The target is a bacterial phage-associated protein, or possibly one domain of it. Its binding site combines strands that offer backbone hydrogen bonds with helices and loops that mix hydrophobic and acidic side chains.

Target sequence: MENGQRNKRFPLEKRIFYLEHSGRYLMICALSDYSQNKHTVVMANFIYPDEKTDWRNLDDLFNELVLEELQASFMDWYPTVEEAINRHLEDFS

The starting binder is a nanobody: QVQLVESGGGLVQAGGSLRLSCAASGSLLSSLNMGWYRQAPGKQRELVAAITGGGRTDYADSVKGRFTLSRDNAKNTVYLQMNSLKPEDTAVYYCNVGRFRNYWGQGTQVTVSS

Backbone model:
């Protein structure tokens, strides 16, 4: 039952994924809740290597959206992070 | 927390112009990509135009040269200038910030008569 002990101590994880396409990256910011085995995409943003990115502002927004979700749940959650990402890509492709 | 208000739609003759606005509140707009999407009856929603925090724009082929997307970070607002409108541009237009999937408002109707 090691997963149960891990979920008790560290149930929430912020995760960032990069999807490369045609010289740009889609930065996908996700939240995993291991205590409930559910996952969501919190936000996503294209990153262009030849464009200055305000990384601090993006991180601040990611944190604020996580806090809003924890205070008053409003996001759609999925059984795996892969499904959450796939649904996001379907909604915005 | 993020709230978006679309406006500027209406009825216009073919060849005419409209300017859509998307005003955001509650979050800093300056770092997020913004996109305008449209959906005609019976069709899938499609990306029309996108703008990055740094001002880089990208357009669907069907609107290149006719539509111009811009942003005013001081007002947390993006604008879509639509010129040389065609009947096939008729749709509900939605804006979205940060590709936040749970924020599709009611949109703004654009109707182009022939």

Numbering is sequential along each chain, rather than by an antibody scheme, and residues are the binder's unless marked as the target's. All structures and effects here are predictions from a structural model, plausible but untested by experiment. Each candidate modifies the incumbent, the best design so far, and replaces it only by scoring clearly above it.

## Candidate 1

Problem: What follows from L32Y+T52V, in CDR1 and CDR2?

Solution: The candidate scores below the starting design. Originally, Leu32 rests against target Leu61, while Thr52 touches target Tyr48 and hydrogen-bonds to target Glu51. Valine lacks that hydroxyl, and tyrosine may crowd the helix, but no reliable pose emerges to test either idea.

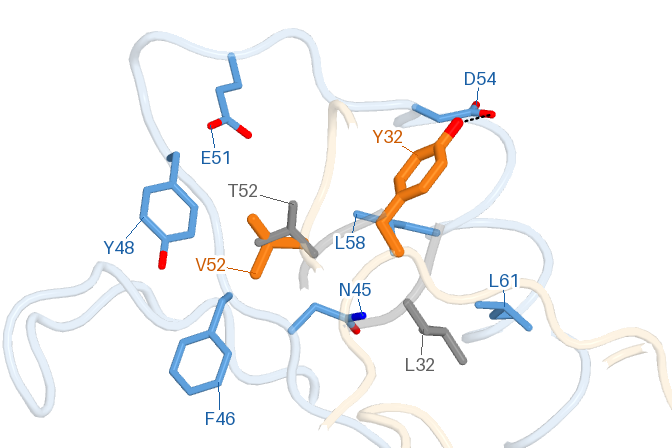
L32Y+T52V near target Tyr48, Glu51 and Leu61, with old side chains gray, new ones orange and target residues blue. Each close-up shows one of several predicted models, with close polar atoms joined by dashes; the text follows the consensus of the predictions, so the two can differ.

## Candidate 2

Problem: How does the site respond when S31L+G98M enlarges two small residues?

Solution: The pair is expected to reduce affinity. Ser31 hydrogen-bonds to target Asn45 and Asn57, and Gly98 in CDR3 pairs backbone to backbone with target Ala44. The new pose is uncertain, but added bulk plausibly obstructs this close approach.

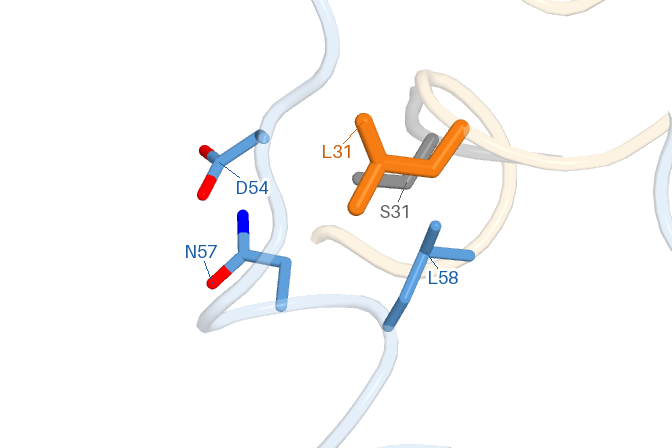
S31L beside target Asp54, Asn57 and Leu58.

## Candidate 3

Problem: What happens when F100L+N102W redistributes bulk within CDR3?

Solution: The modelled interface improves, and both substitutions carry forward. Phe100 only grazes the target, whereas Leu100 settles against target Met43. Trp102 trades asparagine's hydrogen bond to the target Phe74 backbone for packing against target Val42, Phe74 and Met75. Covering this hydrophobic patch probably helps, though neither substitution is tested alone.

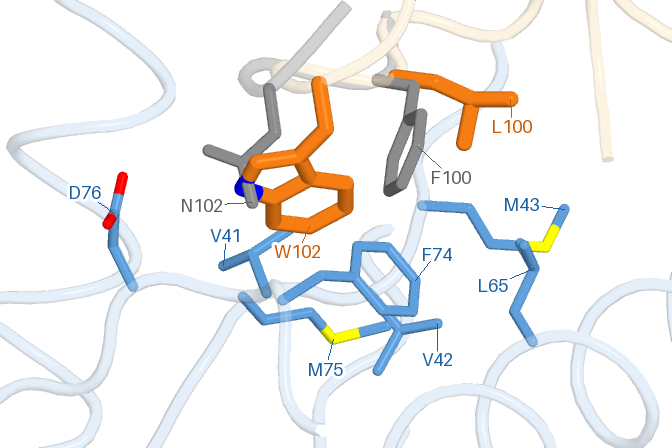
F100L+N102W with target Val42, Met43, Phe74 and Met75.

## Candidate 4

Problem: Does L28W+S31G alter the fit of CDR1?

Solution: Predicted affinity is about unchanged, so the incumbent stays. Trp28 covers the same stretch of helix as leucine and adds a backbone hydrogen bond to target Asn57. Gly31 loses serine's contacts with target Asn57 and Leu58, but neighbouring Ser30 and Leu32 pick up those partners, perhaps compensating.

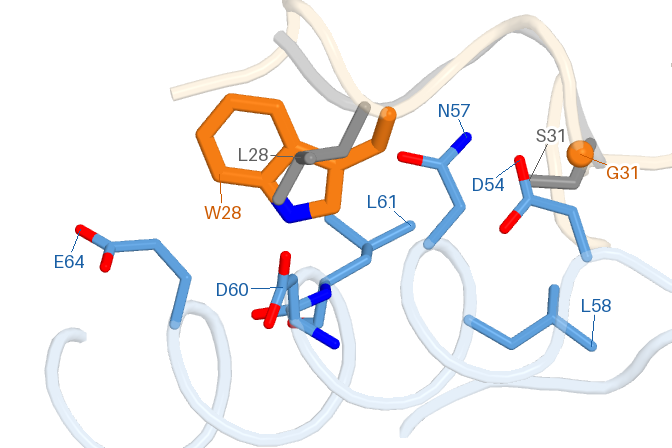
L28W+S31G along target Asn57, Leu58, Asp60, Leu61 and Glu64.

## Candidate 5

Problem: N33R+L100F adds a charge and restores a ring. What is the effect?

Solution: The candidate is predicted to bind far more weakly, and cannot be placed with confidence. Asn33 hydrogen-bonds to target Asn45 and the backbone of target Phe46, a short-range fit that arginine may be too long to reproduce. Replacing Leu100, which touches target Met43, could also contribute.

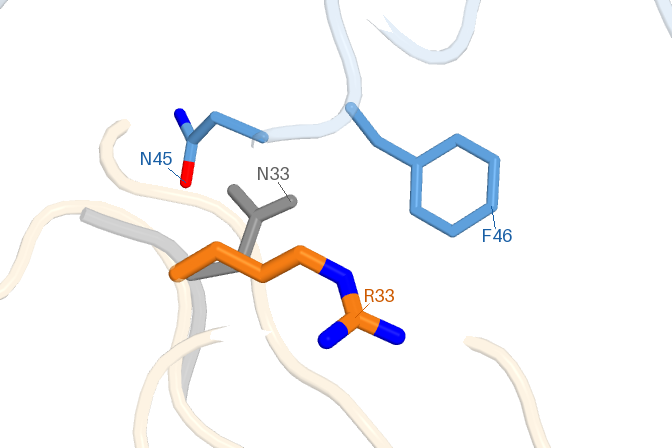
N33R, overlaid on the incumbent's pose, beside target Asn45 and Phe46.

## Candidate 6

Problem: What comes of replacing two leucines through L32A+L100R?

Solution: This candidate scores above the incumbent and succeeds it. Ala32 largely withdraws from target Leu61, but Leu29 now packs there, and Ser30 and Ser31 gain hydrogen bonds to target Asn57. Arg100 keeps the contact with target Met43 and also reaches target Leu65, without forming a salt bridge. A better-seated CDR1, the longer reach, or both may be responsible.

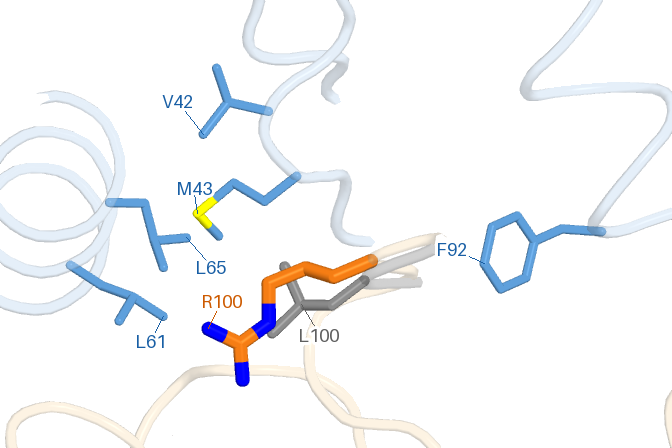
L100R among target Val42, Met43, Leu61 and Leu65.

## Candidate 7

Problem: How do the original CDR3 residues fare when R100F+W102N brings them back?

Solution: The modelled interface deteriorates. Phe100 keeps arginine's partners and adds target Leu61. Asn102 regains its hydrogen bond to target Phe74 but gives up tryptophan's packing against target Val41, Val42 and Met75, which looks the likelier cost.

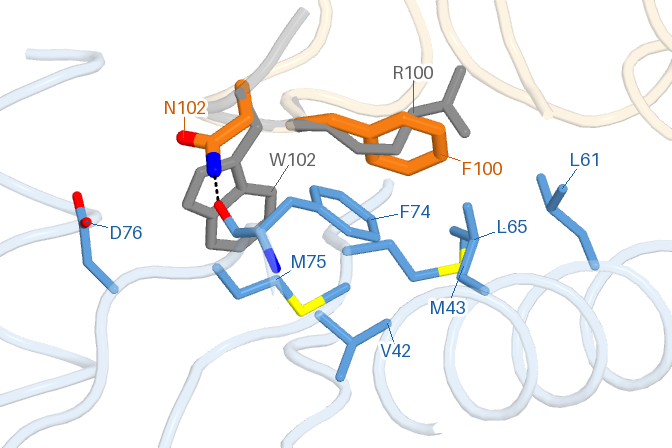
R100F+W102N with target Met43, Leu65, Phe74 and Met75.

## Candidate 8

Problem: What should T52N+R99F do to binding?

Solution: Weaker binding is predicted. Asn52 preserves threonine's contacts with target Tyr48 and Glu51. Phe99 still meets target Ala44 and Phe92 and adds target Phe46, but loses arginine's packing against target Leu26 and His88, holding the latter only through a backbone hydrogen bond. That suggests position 99 as the cause, without isolating it.

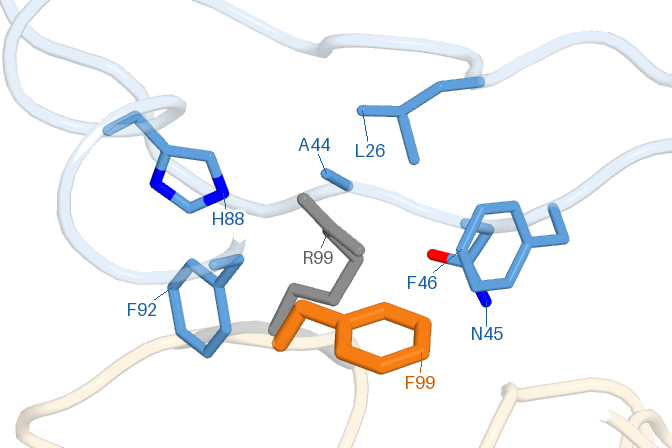
R99F amid target Leu26, Ala44, Phe46, His88 and Phe92.

## Candidate 9

Problem: N96D+R101Q shifts CDR3 toward negative charge. With what result?

Solution: The change is expected to reduce affinity. Asp96 retains little of asparagine's contact with target Phe92. Gln101 hydrogen-bonds to target Asp91 but forfeits arginine's salt bridges to target Asp76 and Asp91. This acidic neighbourhood may disfavor the shift.

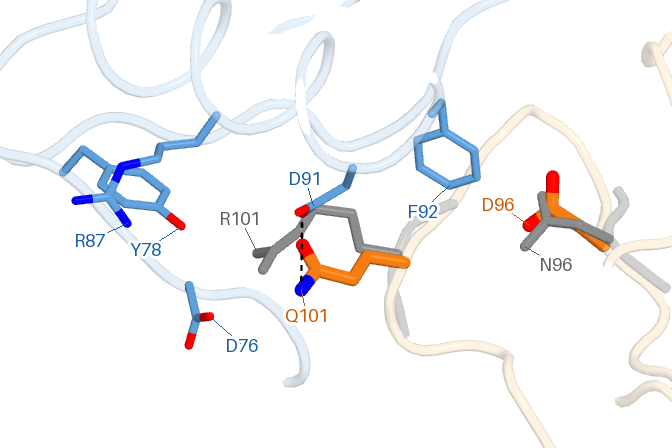
N96D+R101Q near target Asp76, Asp91 and Phe92.

## Candidate 10

Problem: What if N33F+D58V makes two polar positions hydrophobic?

Solution: The candidate scores far below the incumbent, with no dependable pose. Phenylalanine cannot supply Asn33's side-chain hydrogen bond to the target Phe46 backbone, nor valine Asp58's salt bridge to target Arg24. Either loss could matter.

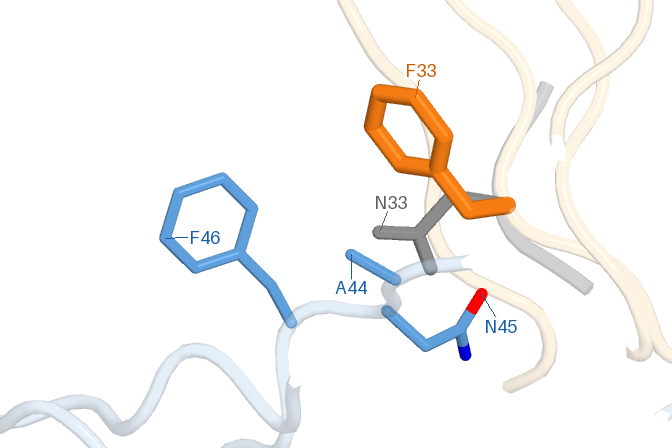
N33F, overlaid on the incumbent's pose, beside target Ala44, Asn45 and Phe46.

## Candidate 11

Problem: How does R100S+W102Y, with its two new hydroxyls, compare?

Solution: It scores about level with the incumbent and is not kept. Ser100 exchanges packing against target Met43 and Leu65 for a hydrogen bond to the target Val42 backbone. Tyr102 covers less than tryptophan, but retains target Phe74 and Met75 and bonds to the target Asp76 backbone. Polar gains may offset the lost packing.

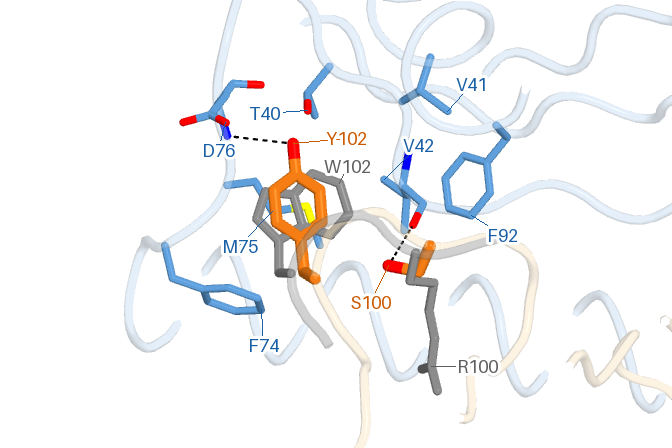
R100S+W102Y with target Val42, Phe74, Met75 and Asp76.

## Candidate 12

Problem: Where does T52V+R99P leave the interface?

Solution: The modelled interface deteriorates sharply, leaving the pose unresolved. Valine cannot keep Thr52's hydrogen bond to target Glu51, and proline cannot match Arg99's reach to target Leu26 and His88. Proline may also distort the backbone next to Gly98, which pairs with the target's strand.

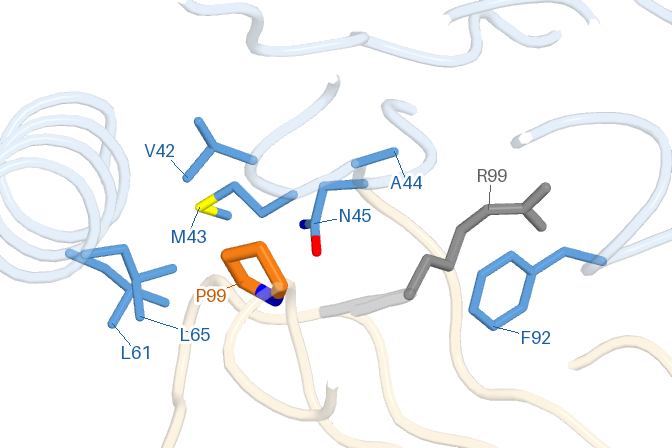
R99P, overlaid on the incumbent's pose, near target Met43, Ala44 and Phe92.

## Candidate 13

Problem: L28Y+Y103E adds one tyrosine and removes another. What is the balance?

Solution: The pair is expected to enhance affinity and joins the incumbent. Like leucine, Tyr28 lies against target Asp60, Leu61 and Glu64. Glu103 merely brushes target Phe74, abandoning tyrosine's packing there and on target Leu65, along with its hydrogen bond to target Glu68. These contacts do not explain the gain.

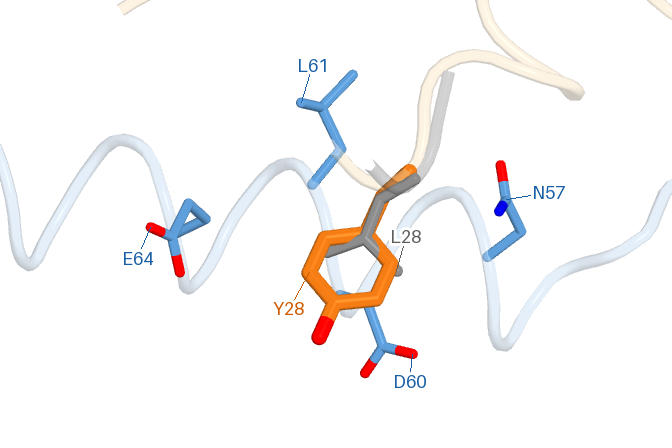
L28Y beside target Asn57, Asp60, Leu61 and Glu64.

## Candidate 14

Problem: What happens when R100L+R101Y removes two positive charges from CDR3?

Solution: The candidate is predicted to bind more tightly and becomes the incumbent. Leu100 keeps target Met43 but releases target Leu65. Tyr101 gives up the salt bridges to target Asp76 and Asp91, instead lying against target Met75, Asp76 and Phe92 and hydrogen-bonding to the target Asp76 backbone. Positive charge is thus dispensable here, perhaps because the ring supplies packing that glutamine in candidate 9 does not.

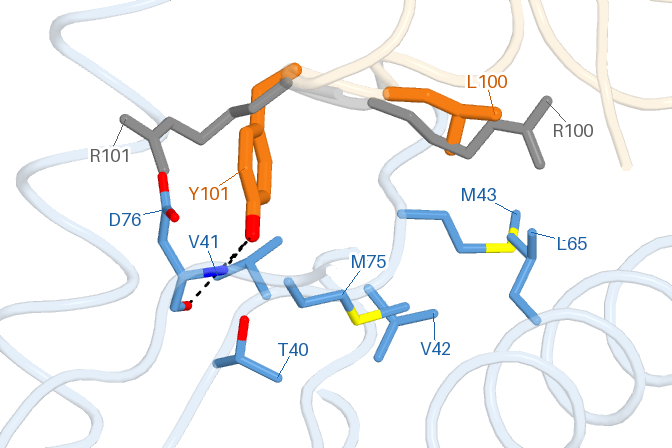
R100L+R101Y with target Met43, Leu65, Met75 and Asp76.

## Candidate 15

Problem: How does D58F+Y101D, relocating a ring and an acid, perform?

Solution: Predicted affinity falls steeply, and no trustworthy pose results. Phe58 cannot form Asp58's salt bridge with target Arg24. Asp101 lacks the ring that meets target Met75 and Phe92, and may be repelled by target Asp76 and Asp91.

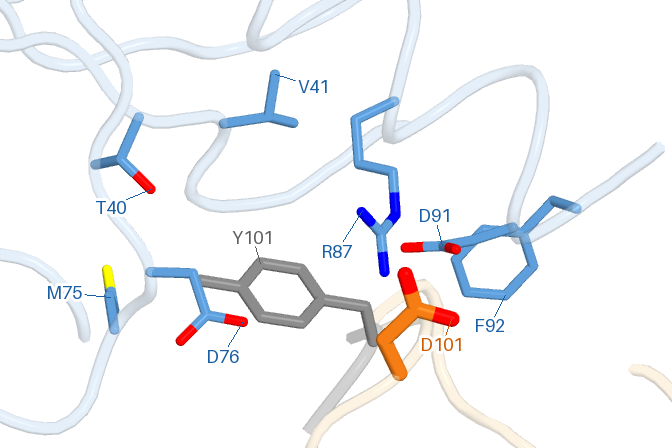
Y101D, overlaid on the incumbent's pose, near target Met75, Asp76, Asp91 and Phe92.

## Candidate 16

Problem: What do the chemically conservative substitutions L29I+N33Q do?

Solution: They score far below the incumbent, and the binder's placement is uncertain. Leu29 touches target Leu61, while Asn33 hydrogen-bonds to target Asn45 and Phe46. Glutamine's extra methylene may misplace the amide, and isoleucine's branching may disturb the loop.

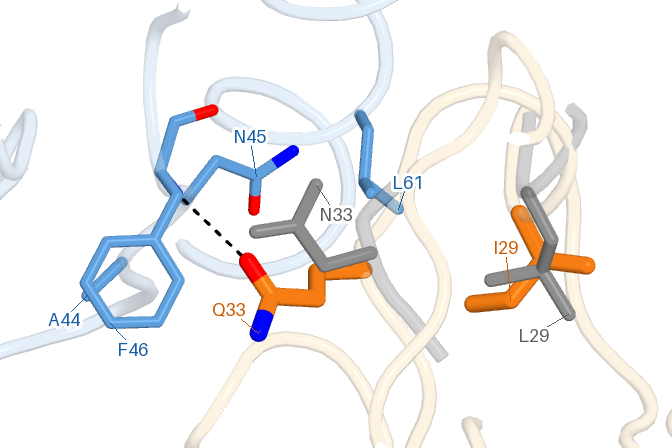
L29I+N33Q beside target Asn45, Phe46 and Leu61.

## Candidate 17

Problem: How does the target receive the nonpolar side chains of S31M+R99F?

Solution: Much weaker binding is predicted. Ser31 sits against target Asn57 and Leu58, where methionine may not fit, and phenylalanine lacks the polar group Arg99 offers target His88. Without a credible pose, both explanations remain tentative.

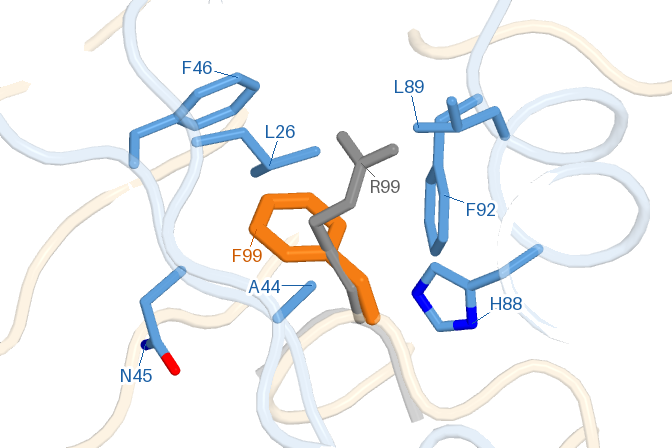
R99F with target Leu26, Ala44, His88 and Phe92.

## Candidate 18

Problem: What about larger polar side chains, as in S31H+T52E?

Solution: The modelled interface deteriorates greatly, with no convincing pose. Histidine may crowd Ser31's place beside target Asn57 and Leu58. Glu52 would put a negative charge near target Glu51, threonine's hydrogen-bond partner.

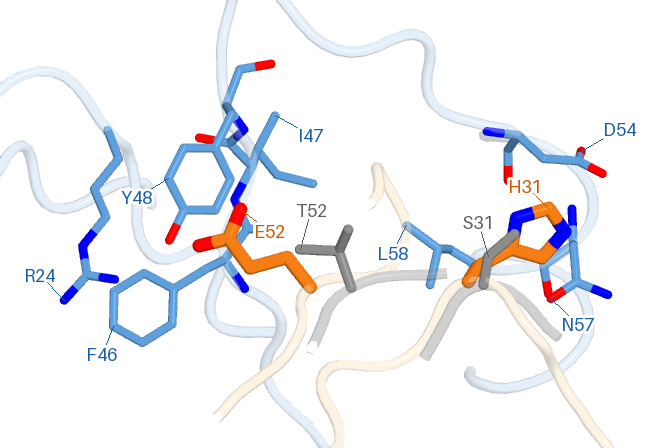
S31H+T52E, overlaid on the incumbent's pose, near target Tyr48, Asn57 and Leu58.

## What the predictions favor

Candidate 14 is the best design overall, carrying L28Y+L32A+F100L+R101Y+N102W+Y103E. It scores far above the start, and its interface is predicted with moderate confidence.

Final sequence: QVQLVESGGGLVQAGGSLRLSCAASGSYLSSANMGWYRQAPGKQRELVAAITGGGRTDYADSVKGRFTLSRDNAKNTVYLQMNSLKPEDTAVYYCNVGRLYWEWGQGTQVTVSS

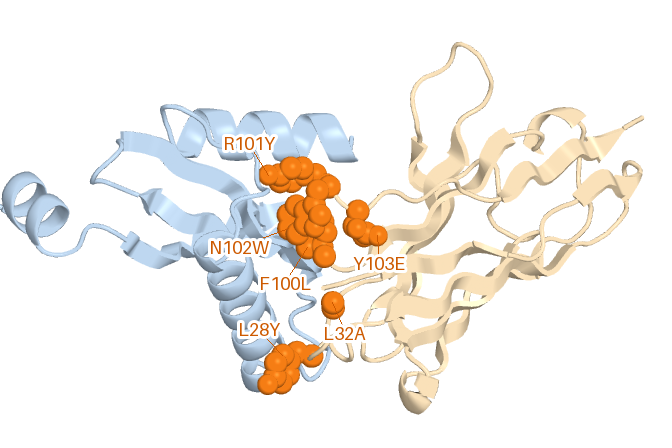
The final complex, with the target pale blue, the binder pale orange and side chains that differ from the start as orange spheres.

The predictions favor a close, hydrogen-bonded fit along target Ala44 to Phe46, supplied by Ser31, Asn33 and Gly98. Position 31 appears to need a small residue, serine or glycine, and every candidate replacing Asn33 scores far lower. Around this core, the favored design keeps Arg99 against target His88, a neutral hydrogen-bonding residue at 52 for target Glu51, and Asp58 opposite target Arg24.

CDR3 appears to benefit from aromatic side chains at 101 and 102, covering target Val42, Phe74, Met75 and Phe92. Position 100 is more permissive, accepting leucine, arginine or serine with suitable partners. Along the target helix around Leu61, large side chains suit position 28, and alanine suffices at 32.

The predictions argue against bulk at 31 or 98, phenylalanine or proline at 99, hydrophobic residues at 58, and acids at 52, 96 or 101. Since all substitutions come in pairs, each of these preferences is an inference.